The starting design, a 65-residue minibinder, was modelled against a phage regulatory protein, possibly a single domain of it. All structures and binding changes were computed rather than measured.

Target sequence: MEYTNTRKQFNKFISNHLMASALQALRNKTQSVVAKTLGVHDSTILRRTEKYPEICETLVASGIVDFVMEGERKISEEEYRFLWKQIGELSQMRTKENAPIVGATEAH

Starting design: PRALRLVLIGPADSPRAREAQEIAREGKERFESLGFPAEATSFEAPDPEGEAILRVTLRIRLVRQ

Predicted starting complex, target first:
Amino acid sequence: MEYTNTRKQFNKFISNHLMASALQALRNKTQSVVAKTLGVHDSTILRRTEKYPEICETLVASGIVDFVMEGERKISEEEYRFLWKQIGELSQMRTKENAPIVGATEAH
Amino acid sequence: PRALRLVLIGPADSPRAREAQEIAREGKERFESLGFPAEATSFEAPDPEGEAILRVTLRIRLVRQ
Repeated sequence: MEYTNTRKQFNKFISNHLMASALQALRNKTQSVVAKTLGVHDSTILRRTEKYPEICETLVASGIVDFVMEGERKISEEEYRFLWKQIGELSQMRTKENAPIVGATEAH
Repeated sequence: PRALRLVLIGPADSPRAREAQEIAREGKERFESLGFPAEATSFEAPDPEGEAILRVTLRIRLVRQ
């Protein structure tokens, strides 16, 4: 079986994904805001990010494959299809409203 | 909610996996064109039963840029 080599490649790939996600979350919130929230200096946050590689490796080995960010809602494929359809209809409506129409008057 | 997260899963190198990747790619393009930041990522994951699984994630931030 090739589980060990494939599993190592998978764990590395997911670990990099988790690390990138954590760093992006920090960038979005900013280092200074996070430091202030935690009551530490900005340099402390930087030092903690240097530990992310080993932490993320442990998290992946423990079965964590993704992070869910605050304020994020997971939607099903069915919900997404409905949203996609609604967005398409709204875009189509905006195009009609903005299109020059010779001799036509919009009634709204 | 301030963001939406869609996760699609299918066997690697399958029609379903290709569909999931296209859904995520098209979704990112569409929502970004409407001003909503979006991210599309995919990961191939081994399954303990020996089949590789593709996991595709689309994130859409509902805060416009």

The binder's first strand paired with the target strand around Arg73 through backbone hydrogen bonds. Its helix rested against target Tyr80, Leu83, Trp84 and Ile87, and its second strand lay along target Phe10, Phe13, Ile14 and His17. Binder Arg5 and Arg55 formed salt bridges with target Asp66, binder Arg59 with target Glu72, and binder Arg16 with target Glu77.

## Mutant 1

Glu44Pro was predicted to stabilize the complex. The second-strand glutamate had no steady target contact, whereas proline packed against target Phe10 and Phe13. Binder Ala52 also reached that Phe10, while binder Phe43 left Phe13. A nonpolar ring probably suited this aromatic patch better than a carboxylate. The mutant became the current lead.

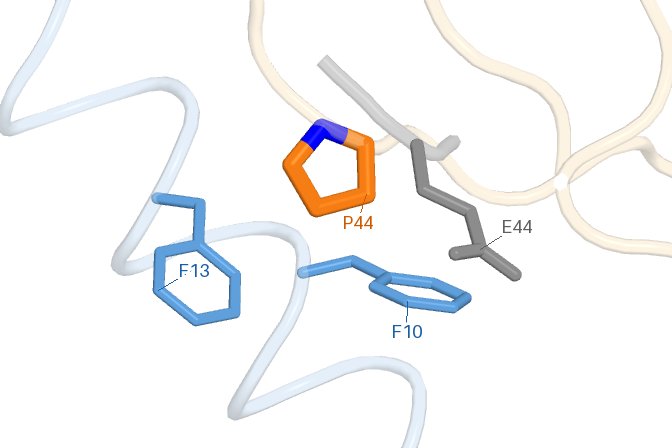
Glu44Pro beside target Phe10 and Phe13, with the old side chain gray, the new one orange and target residues blue. The close-ups each come from a single predicted structure, whose polar contacts are dashed; a bond that most other predictions lack is treated as absent in the text.

## Mutant 2

Pro1Gln left predicted affinity about level with the current lead. The terminal proline had rested on target Arg73; glutamine only grazed target Glu70 and Gly71, and binder Arg2 lost its backbone hydrogen bond to the latter. These terminal contacts seemed dispensable, but the edit was not kept.

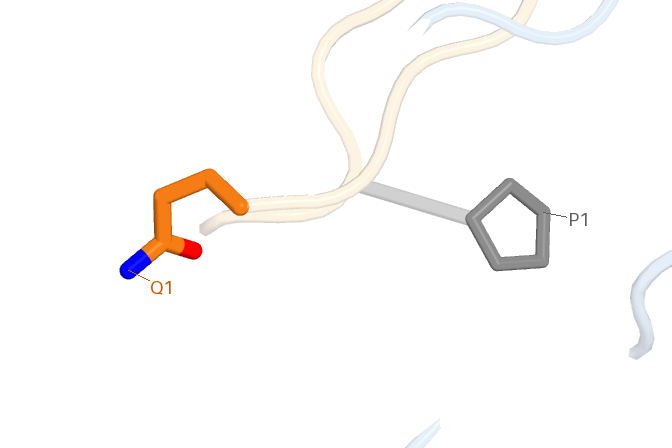
Pro1Gln, with the old binder overlaid on the new pose and no target residue near enough to draw.

## Mutant 3

With Leu8Gln and Leu58Gln together, predicted affinity fell sharply. The leucines, on the first and third strands, had packed against target Glu77 and Tyr80, respectively. The mutant could not be placed reliably. Polar amides may have disrupted interface packing or the binder's own core, though neither edit could be blamed individually.

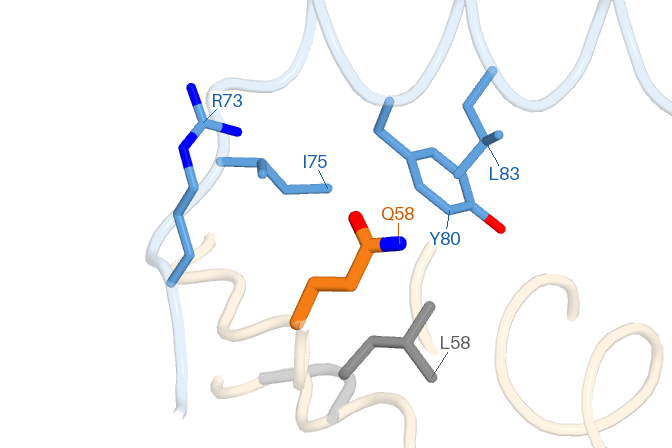
Leu58Gln overlaid on the earlier design's pose, near target Arg73, Ile75, Tyr80 and Leu83.

## Mutant 4

The mutant combining Leu6Tyr and Leu58Ile was predicted to bind far worse. Both positions still touched target Tyr80, and the tyrosine also reached target Ser76 and Glu77. However, binder Ala3 and Arg5 stopped packing on target Glu72, and binder Leu8 left Glu77. Despite new contacts elsewhere, the altered shapes may have unsettled the first strand.

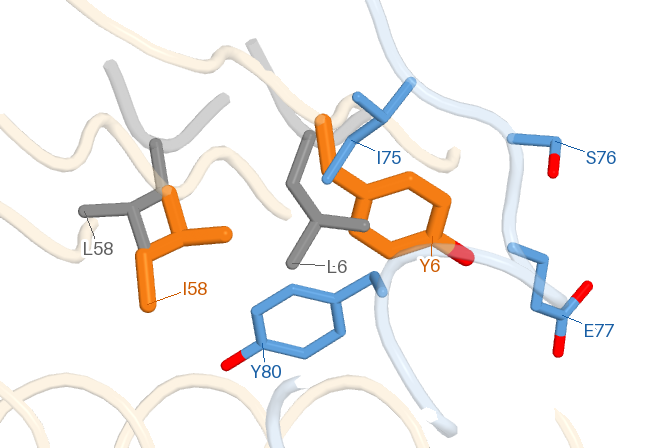
Leu6Tyr and Leu58Ile with target Ile75, Ser76, Glu77 and Tyr80.

## Mutant 5

Phe43Tyr made little difference to predicted binding. The second-strand ring stayed against target Ile14 and His17, and its new hydroxyl hydrogen-bonded to the backbone of target Val65. That bond may only have repaid the cost of removing water from the hydroxyl. Phenylalanine was retained.

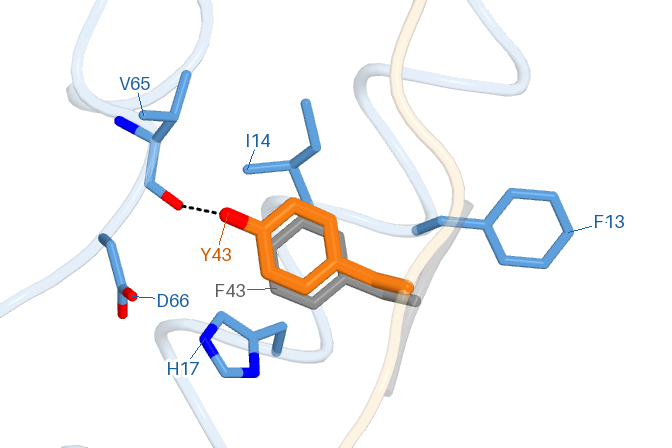
Phe43Tyr with target Phe13, Ile14, His17, Val65 and Asp66.

## Mutant 6

Arg16Gly was predicted to destabilize the complex. The helical arginine had formed a salt bridge with target Glu77, despite lying near the like-charged target Arg81. Glycine made no lasting contact, and the pose shifted. Both the missing bridge and glycine's tendency to loosen helices could have contributed.

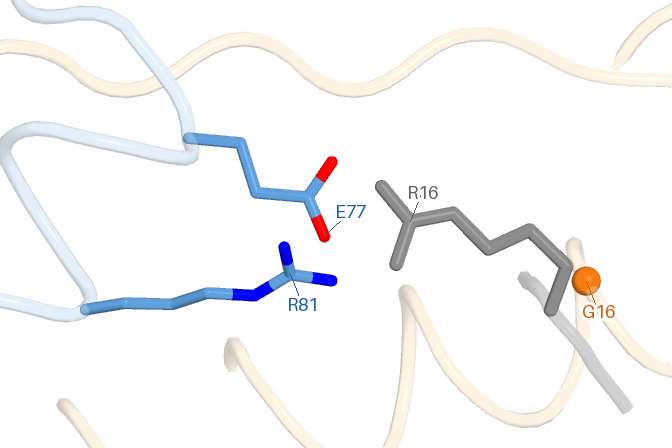
Arg16Gly with target Glu77 and Arg81.

## Mutant 7

Leu8Asn with Glu26Val was expected to give a much weaker binder. Leu8 had packed against target Glu77, while the helical Glu26 only brushed target Trp84. No dependable pose emerged. As in mutant 3, a polar amide at position 8 accompanied a large drop, but the second edit again prevented attribution.

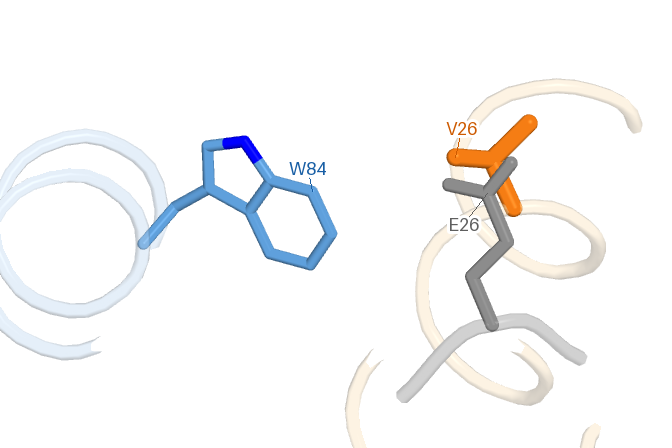
Glu26Val beside target Trp84.

## Mutant 8

Pro1Glu plus Pro44Trp was predicted to bind about as well as the current lead. Glutamate gave up the contact with target Arg73, while tryptophan covered target Phe10 and Phe13 as proline had. Position 44 apparently accepted nonpolar rings of quite different sizes. Neither edit was carried forward.

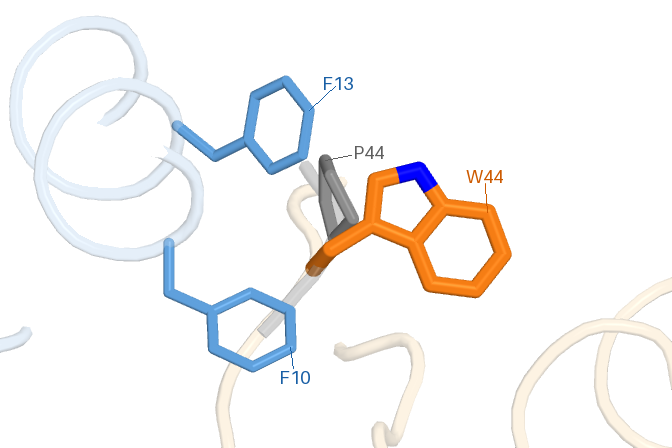
Pro44Trp with target Phe10 and Phe13.

## Mutant 9

Ala3Leu and Leu6Lys together were predicted to destabilize the complex severely. Ala3 had packed on target Glu72 and made backbone hydrogen bonds to target Gly71 and Arg73; Leu6 had rested against target Tyr80. The mutant's placement was uncertain. Crowding at the strand pairing, a charge in a nonpolar site, or both might have been responsible.

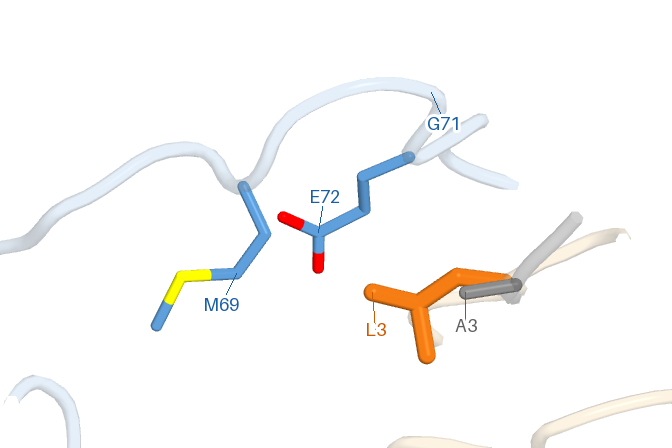
Ala3Leu near target Met69, Gly71 and Glu72.

## Mutant 10

Predicted affinity fell with Arg59His. The third-strand arginine had bridged target Asp66 and Glu72 and hydrogen-bonded to the backbone of target Phe67. Histidine made only a hydrogen bond to Glu72. The pose moved, and binder Pro44 and Ala52 lost target Phe10. Shorter and mostly neutral, histidine probably could not span this acidic site.

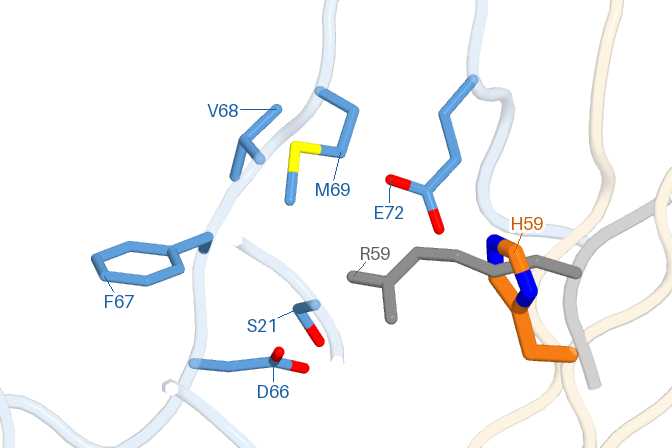
Arg59His with target Asp66, Phe67 and Glu72 among the surrounding residues.

## Mutant 11

The Pro46Asn mutant was predicted to bind much worse. This second-strand proline had packed against target Arg7 and Phe10. Asparagine kept only Phe10, with which binder Ala52 lost contact. A small polar amide was probably a poor cover for the aromatic ring and the arginine's hydrocarbon stem.

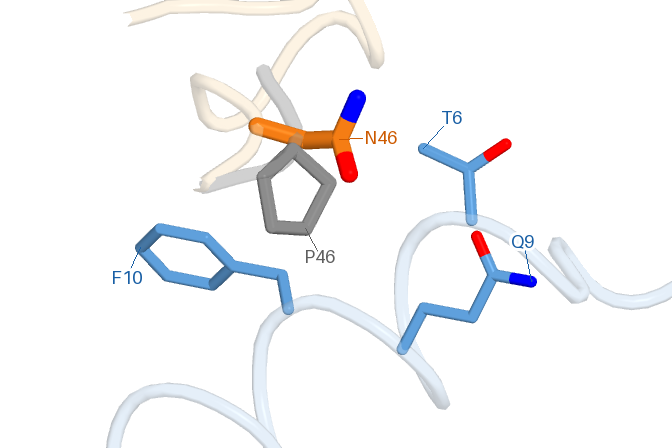
Pro46Asn, with the old binder overlaid on the new pose, near target Thr6, Gln9 and Phe10.

## Mutant 12

Pro46Leu was expected to yield a stronger binder. Leucine touched the same target residues as proline, Arg7 and Phe10, perhaps covering them more fully. Given the asparagine result, nonpolar surface seemed more important here than proline's rigidity. Binder Glu19 also no longer lay near the like-charged target Glu77. This mutant became the current lead.

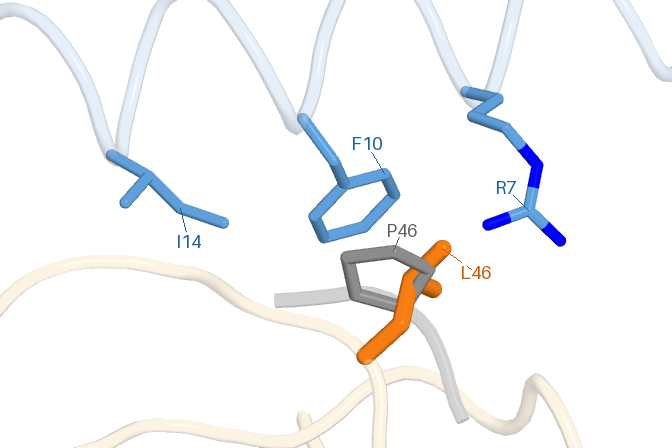
Pro46Leu with target Arg7, Phe10 and Ile14.

## Mutant 13

Ala3Ser lowered predicted affinity. Serine preserved the backbone hydrogen bonds to target Gly71 and Arg73 but lost alanine's packing against target Glu72. The small nonpolar contact apparently mattered even with the strand pairing intact.

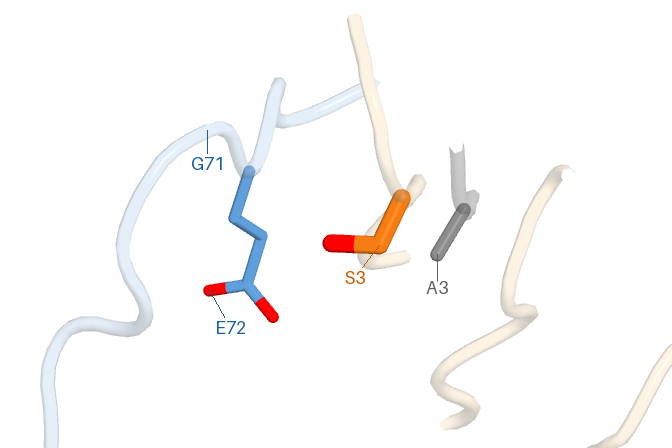
Ala3Ser with target Gly71 and Glu72.

## Mutant 14

Ile23Met left predicted binding essentially unchanged. Methionine maintained the helix's contact with target Tyr80 and extended to target Arg81. Either nonpolar side chain seemed adequate, and isoleucine was retained.

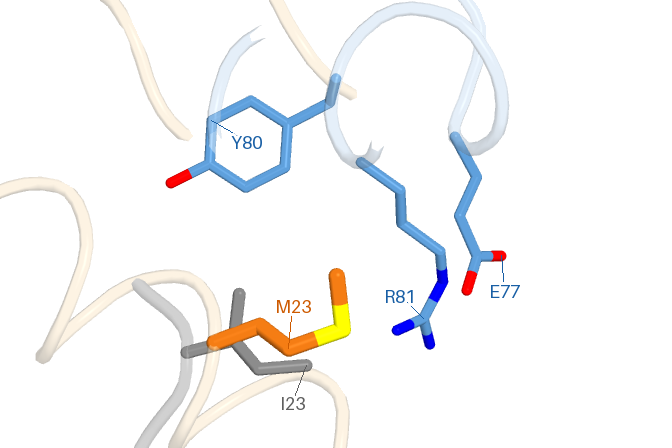
Ile23Met with target Glu77, Tyr80 and Arg81.

## Mutant 15

Predicted affinity rose with Arg5Leu and Glu22Arg. Leucine kept the backbone hydrogen bonds to target Arg73 and Ile75 but gave up arginine's salt bridges to target Asp66 and Glu72 and its packing on the latter. Helical position 22 had no steady target contact before or after. The contacts did not explain the gain, and neither edit was tested alone. Both entered the current lead.

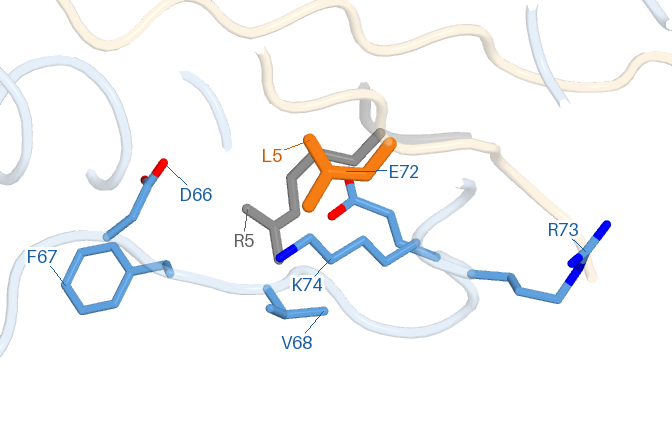
Arg5Leu with target Asp66, Glu72, Arg73 and Lys74 among its neighbours.

## Mutant 16

Ala3Ser combined with Leu58His was predicted to bind worse. Serine again lost the packing on target Glu72, although binder Leu5 now touched that residue. Histidine stayed against target Tyr80 and added a hydrogen bond to it. Because Ala3Ser alone had been unfavorable in mutant 13, the histidine's own effect remained unclear.

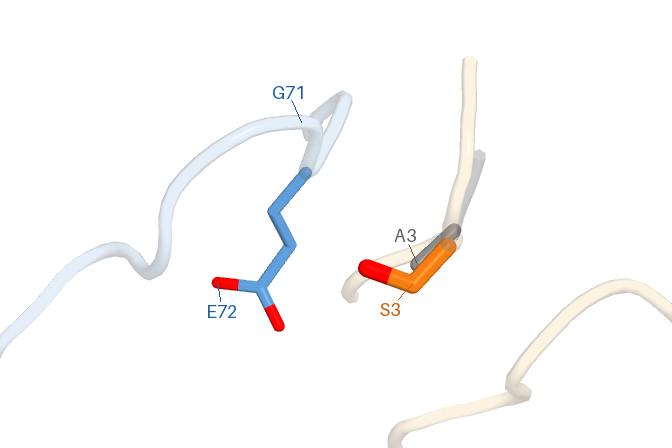
Ala3Ser beside target Gly71 and Glu72.

## Final design and target preferences

The best design was mutant 15, carrying Arg5Leu, Glu22Arg, Glu44Pro and Pro46Leu. It was predicted to bind far better than the start, with a confidently modelled interface.

Final design: PRALLLVLIGPADSPRAREAQRIAREGKERFESLGFPAEATSFPALDPEGEAILRVTLRIRLVRQ

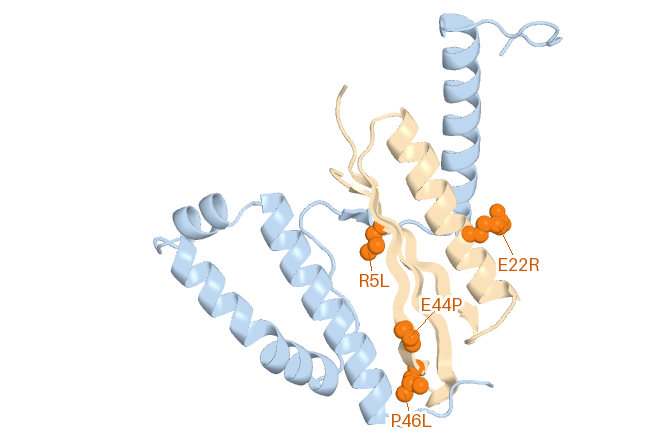
The final complex, with the target pale blue, the binder pale orange and side chains differing from the start as orange spheres.

The predictions favored a binder strand paired with the target backbone at Gly71, Arg73 and Ile75, with alanine rather than serine at binder position 3. They also favored nonpolar cover for target Phe10 and Phe13: proline or apparently tryptophan at binder position 44, leucine at 46, and an aromatic ring at 43 against target Ile14 and His17.

Around target Glu77 and Tyr80, leucines at binder positions 6, 8 and 58 remained the safest choice, although they were only replaced in double mutants. Binder Arg30, Phe31 and Leu34 covered the helix bearing target Ile87 but were never varied. Arginine was preferred at binder position 16, facing target Glu77, and at 59, facing target Glu72, whereas the salt bridges of binder Arg5 appeared dispensable.

The predictions argued against polar residues at the nonpolar contacts and against shortening Arg16 or Arg59. Extra contacts or hydrogen bonds did not by themselves ensure better predicted binding.